# Tuning a minibinder against a DUF4258 domain-containing protein

The target is a DUF4258 domain-containing protein from Pseudonocardiaceae.

Target sequence: MQVIYSGHAKRRMRQRGITDSDVRACLGNPQLRIVSGESTVYQGGVGSRTLKVMVASDRDTDAMKFVITTVWRGDDDDD

Starting binder: SEKLRELAEKLAELAEKAKGASPEEIDEIEKEVEKLRDEGIKEFYEANEEDIKNFVKQYNEARRILRYLRKLQ

Every structure and effect here comes from computational prediction, and none has been confirmed by experiment.

## Contacts around the target's A56, I68 and I4

Bearing K53Y and V56W, the binder is predicted to bind far less strongly than the starting design. Originally, binder K53 rests against target I68, and binder V56 against target A56 and F66, both from helix 3. The variant has no reliable placement on the target, so its contacts can't be read. Two large rings may simply be too bulky here, and neither swap is kept.

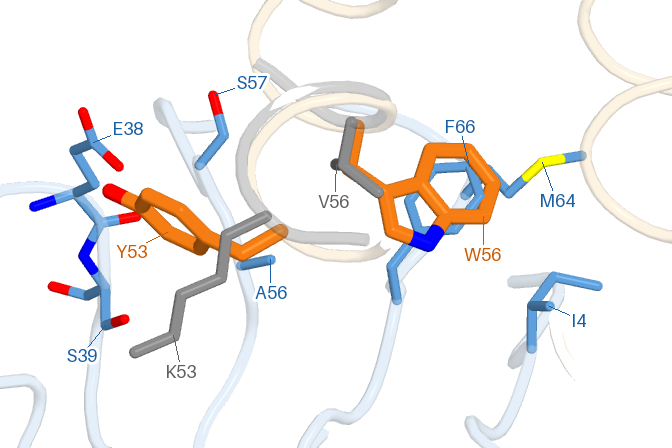
V56W and K53Y laid onto the earlier pose near target E38, A56 and F66, with old side chains gray, new ones orange and target residues blue. In every panel, a dashed line is a polar contact in that particular model; the text follows the consensus of the predictions, so the two can differ.

Together, R37K, Y45E and K53L help predicted binding, and this variant becomes the best design so far. In helix 2, binder K37 keeps the arginine's contact with target M64. Binder Y45 only grazed target G7 and R11, whereas E45 forms a salt bridge with target K10. In helix 3, L53 reaches target A56 as well as I68, and leucine plausibly suits these nonpolar partners better than a charged lysine does. Elsewhere, binder V56 picks up target S57, and binder R64 loses its salt bridge to target D62. All three swaps carry forward, and the credit can't be divided among them.

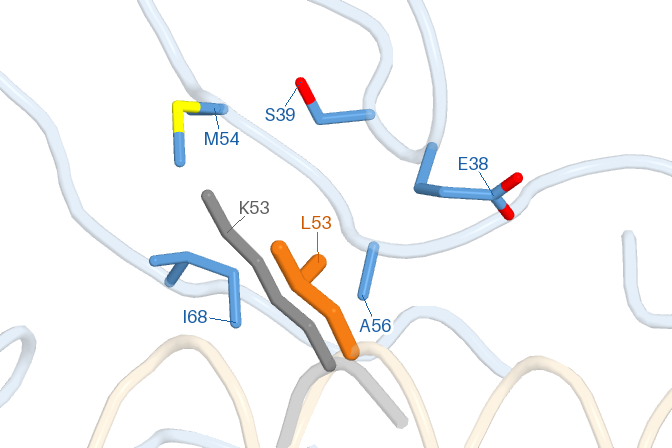
K53L beside target E38, M54, A56 and I68.

The computed effect of I41M, A47V and K57N on binding is roughly neutral. The binder adopts a different pose, in which M41 lies against target Q2 and M64, whereas I41 lay against target I4 and F66. Binder position 47, in a loop, has no steady contact either way. Binder K57 skimmed target E38 and S57, and N57 skims only S57. One set of contacts may be standing in for another, and the best design so far stays as it is.

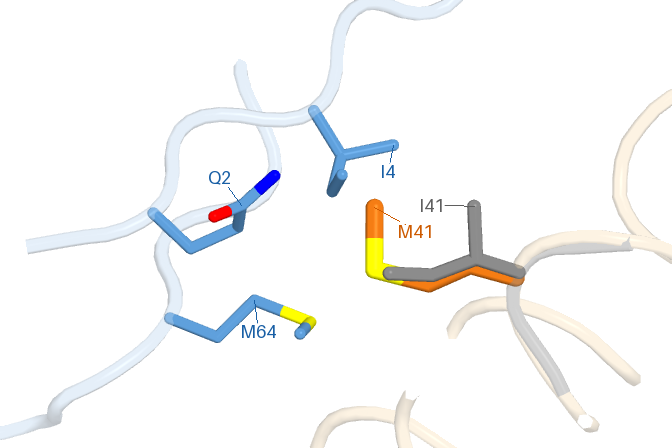
I41M near target Q2, I4 and M64, with the old binder laid onto the new pose.

## Helix 3 along the target's S57 and F66

In the variant with N60P and R67K, the modelled bond with the target is far weaker than in the best design so far. Binder N60 had a hydrogen bond to the backbone of target S57, while binder R67 had no steady partner at this stage. No dependable pose emerges. Proline is the likelier culprit, since it lacks asparagine's side-chain amide and tends to disrupt a helix, but it isn't tested alone. Both swaps are dropped.

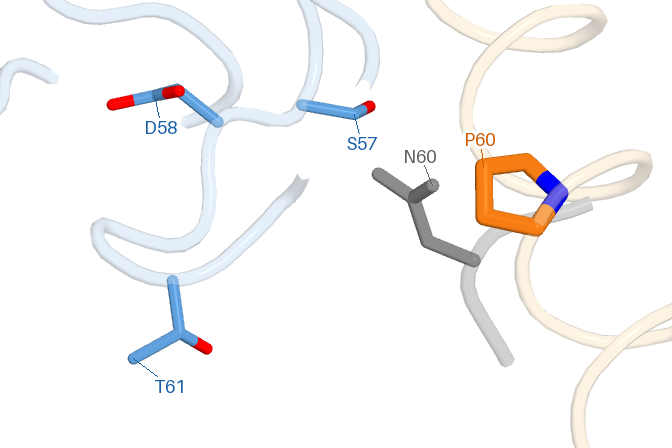
N60P beside target S57, D58 and T61.

In the predictions, V56N with Y59V appears to compromise binding severely, so neither is kept. Binder V56 sat against target A56, S57 and F66, and binder Y59 also leaned on that phenylalanine. The new complex is too uncertain to interpret. Putting a polar amide at 56 while shortening 59 could leave the target's hydrophobic F66 poorly covered.

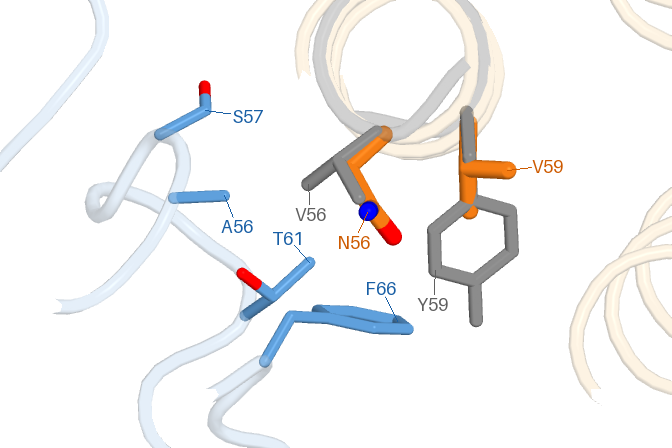
V56N and Y59V laid onto the earlier pose, with target A56, S57 and F66.

Carrying E45D and V56F, the binder is expected to hold the target much less strongly, and the variant is discarded. It has no well-defined pose. Aspartate keeps the charge that binder E45 offered target K10, but with less reach. Phenylalanine keeps position 56 hydrophobic, but adds a ring where valine fitted against target A56, S57 and F66. As with tryptophan earlier, crowding is a reasonable guess.

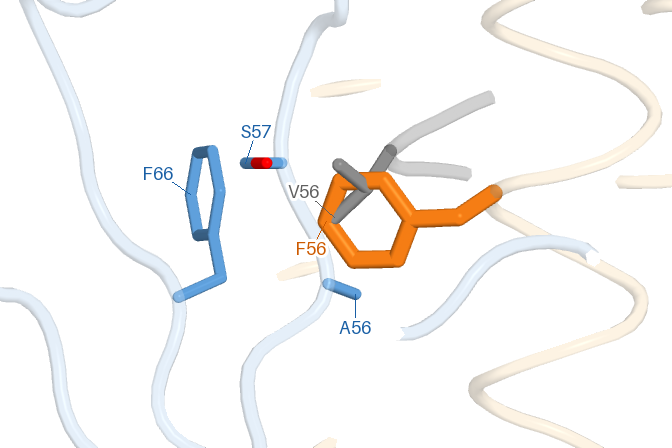
V56F next to target A56, S57 and F66.

The combination of K37V, Y59W and N60H badly hurts predicted binding and isn't carried forward. These binder positions had touched target M64, F66 and the S57 backbone, respectively, and the variant can't be placed with any confidence. Tryptophan needs more room than tyrosine, and histidine presents its hydrogen-bonding atoms differently from asparagine. Either could matter, as could the shorter side chain at 37.

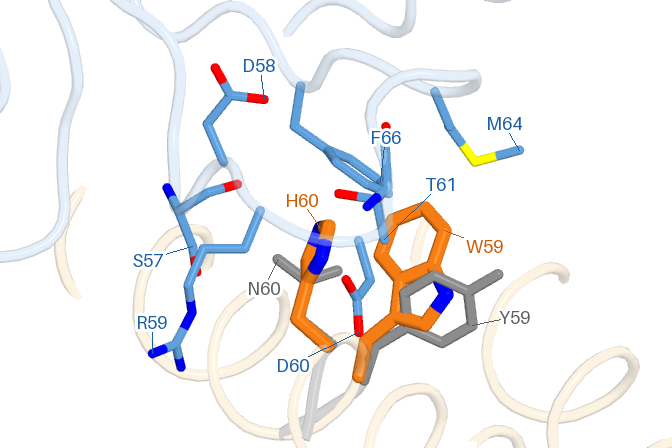
N60H and Y59W laid onto the earlier pose near target S57, D58, M64 and F66.

The effect of V56I and N60H on modelled binding is strongly detrimental, so these swaps go too. Again there is no trustworthy pose. Isoleucine adds just one carbon to the side chain facing target A56, S57 and F66, which makes it tempting to call that site very tight. However, N60H was also in the previous variant, and losing the asparagine's hydrogen bond to target S57 could account for both results.

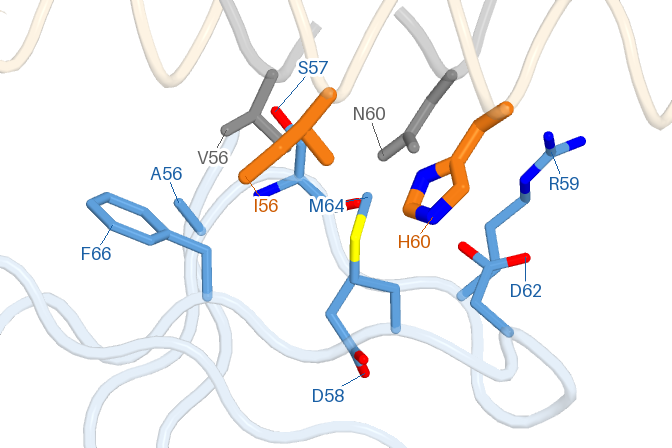
N60H and V56I with target A56, S57, D58 and F66.

## Helix 2 along the target's I4 to K10

In the I41V and F44V variant, the predicted bond with the target is stronger, making this the best design so far. Binder V41 keeps the isoleucine's contacts with target I4 and F66. Binder V44 holds on to those same partners and adds target S6. The backbone-to-backbone hydrogen bond with target G7 passes from binder residue 44 to E45, which now also nestles against target K10. Meanwhile, binder V56 loses touch with target S57, and binder Y59 with target F66. The smaller hydrophobic side chains may let helix 2 seat more snugly, though neither swap is tested separately.

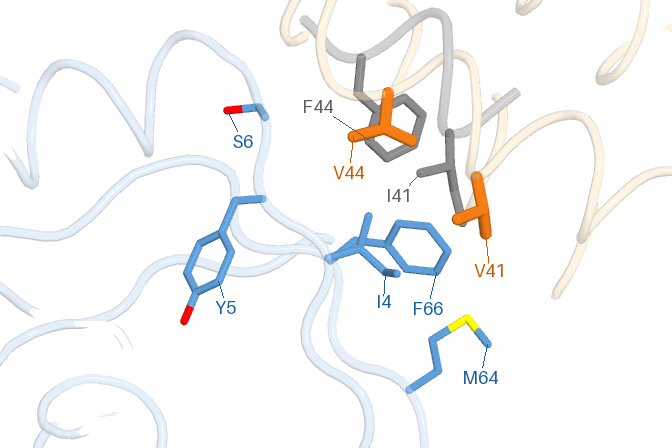
F44V and I41V beside target I4, S6 and F66.

By computation, V41F with E45M appears to weaken binding drastically, and both are set aside. The binder no longer settles into a clear pose. Phenylalanine may overfill the space that valine occupied against target I4 and F66. Methionine gives up the salt bridge to target K10, although the starting design docked without that bridge, so its loss is an incomplete explanation.

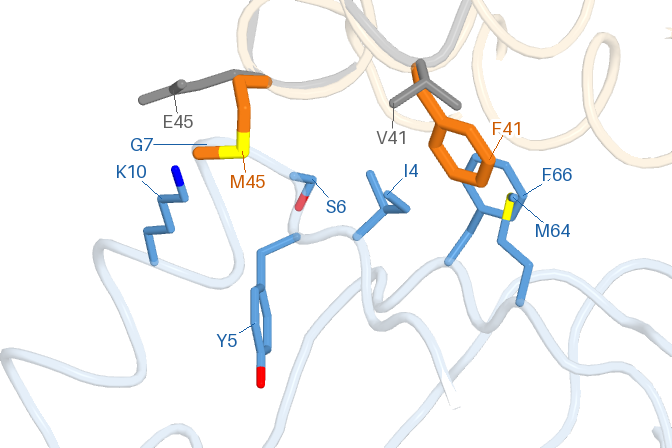
V41F and E45M laid onto the earlier pose, with target I4, G7, K10 and F66.

With D27E, V44Y and E45D, the binder is predicted to bind far less strongly. Binder position 27 has no steady target contact before or after. The pose changes, and binder Y44 touches only target I4, where valine also reached S6 and F66. Binder D45 still pairs with the charge of target K10, but loses the close packing against it and the backbone hydrogen bond to target G7. The salt bridge alone seems insufficient to keep helix 2 in place, and none of these swaps is retained.

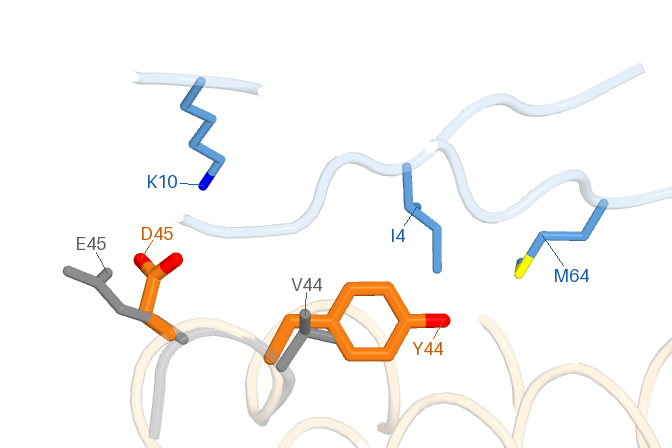
V44Y and E45D near target I4, K10 and M64, with the old binder laid onto the new pose.

The K37I and E45Y pair helps computed binding and gives the new best design so far. Binder I37 still meets target M64, now with a wholly nonpolar side chain that should suit methionine. Binder Y45 gives up the salt bridge, but keeps the backbone hydrogen bond to target G7 and lies against both G7 and K10. Binder Y59 also gains a contact with target M64.

Tyrosine is the residue that position 45 started with, when it hardly reached the target. The intervening valines at 41 and 44 may have changed what it can do, so a replaced residue can be worth revisiting once its neighbours change. Its contribution can't be separated from that of I37, though.

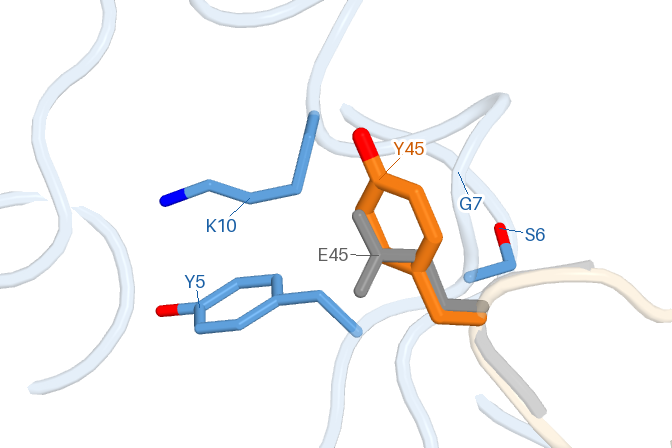
E45Y beside target Y5, S6, G7 and K10.

## The flanks at the target's E38 and K10

The predicted effect of I37Y and L53K on binding is very unfavorable, and the variant is dropped. Binder I37 had covered target M64, and binder L53 had contacted target E38, A56 and I68. No credible pose shows what replaces this. Lysine probably matches that partly nonpolar patch less well, but the starting design docked with K53, so the bulky tyrosine at 37 may share the blame.

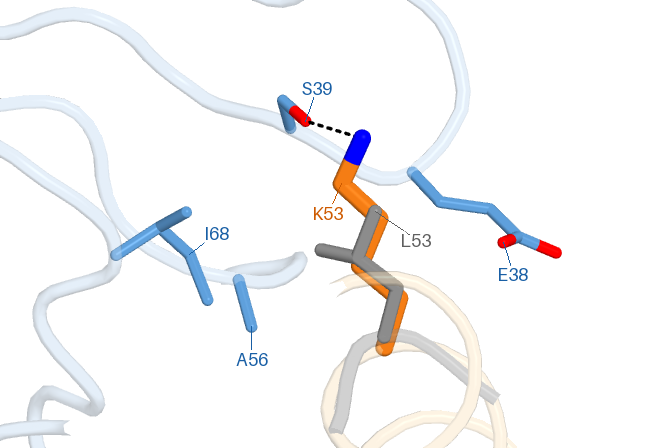
L53K near target E38, S39, A56 and I68.

In the variant with Y45W and R67A, the bond with the target is expected to be weaker than in the best design so far. Binder W45 keeps the tyrosine's contacts, including the backbone hydrogen bond, and adds target S6, while binder I52 loses its own contact with S6. Binder A67 removes a positive charge close to target R59, which ought to be helpful. The contacts don't clearly explain the decline, and neither swap stays.

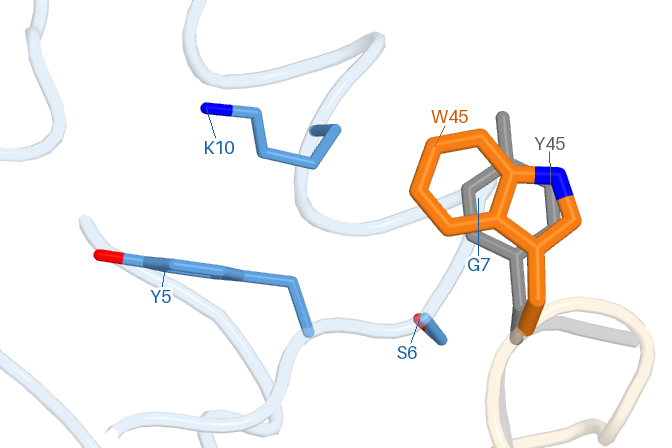
Y45W with target Y5, S6, G7 and K10.

As modelled, E49S with L53D appears to damage binding heavily, so both are rejected. Binder E49 and L53 had each rested on target I68, and the variant's placement is unresolved. Serine may be too short to keep that contact. Aspartate would bring a negative charge against the target's nonpolar A56 and I68, and near its negative E38, which looks like a poor match on both counts.

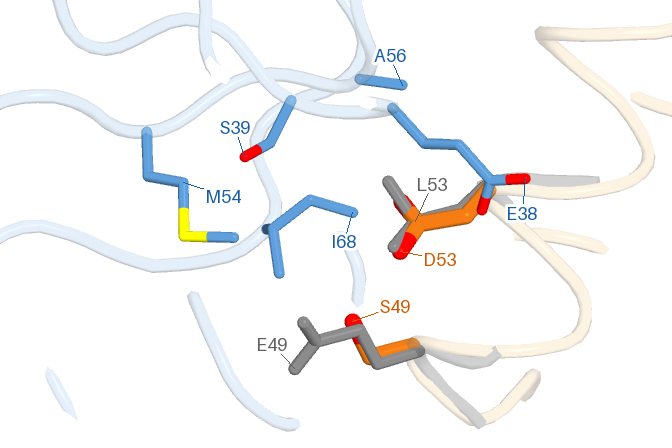
L53D and E49S laid onto the earlier pose near target E38, A56 and I68.

Bearing Y45Q, K57R and Y59W, the binder is computed to bind much less strongly, and none is adopted. There is no firm pose to inspect. Glutamine removes the ring that lay against target G7 and K10. Arginine keeps the charge of binder K57, which by now forms a salt bridge with target E38, but changes its shape. Tryptophan enlarges the binder side chain touching target M64. Y59W was in an earlier poor variant too, which makes it a suspect without proving anything.

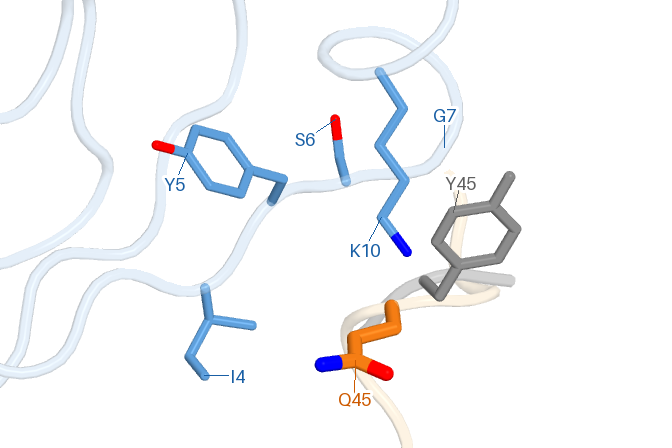
Y45Q beside target I4, S6, G7 and K10.

Combining Y45D with K57F sharply hurts predicted binding. In an altered pose, binder D45 forms a salt bridge with target K10, but the tyrosine's packing and the backbone hydrogen bond to target G7 are gone. Binder F57 finds no steady partner, whereas lysine both touched target E38 and paired with its charge. The new salt bridge apparently can't repay those losses, and the best design so far stands.

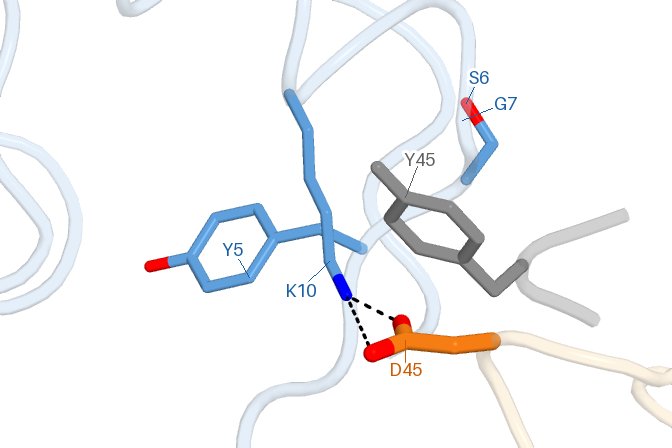
Y45D near target Y5, S6, G7 and K10.

## The interface as a whole

The overall best design is the one reached with K37I and E45Y. It differs from the start by R37I, I41V, F44V and K53L, has a confidently modelled interface, and is predicted to bind far better.

Final binder: SEKLRELAEKLAELAEKAKGASPEEIDEIEKEVEKLIDEGVKEVYEANEEDILNFVKQYNEARRILRYLRKLQ

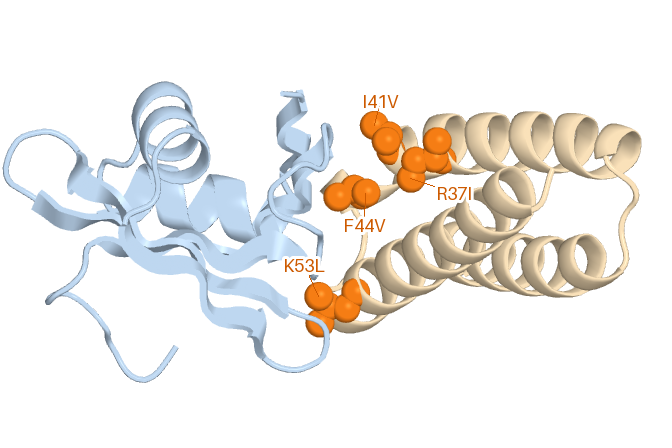
The final complex, with the target pale blue, the binder pale orange and the side chains that differ from the start as orange spheres.

The predictions favor compact hydrophobic side chains over the target's strand residues. On binder helix 2, that means I37 against target M64, and V41 and V44 against target I4 and F66. On helix 3, it means L53 against target A56 and I68, and V56 against target A56 and F66. Binder E49 and I52 add cover for target I68, as binder Y59 does for target M64.

Around this core, the favored design has tyrosine at 45, lying against target G7 and K10 with its backbone hydrogen-bonded to G7. It keeps binder N60 for the hydrogen bond to the target's S57 backbone, and the positive binder residues K57 and R63 opposite target E38 and D62.

The predictions disfavor variants with aromatic rings at binder positions 37, 41, 53 or 56, aspartate at 45 or 53, tryptophan at 59, and proline or histidine at 60. Every variant that replaces V56 or N60 fares far worse, so those are sensible residues to leave alone. Because the swaps all come in combinations, each preference at a single position remains an inference.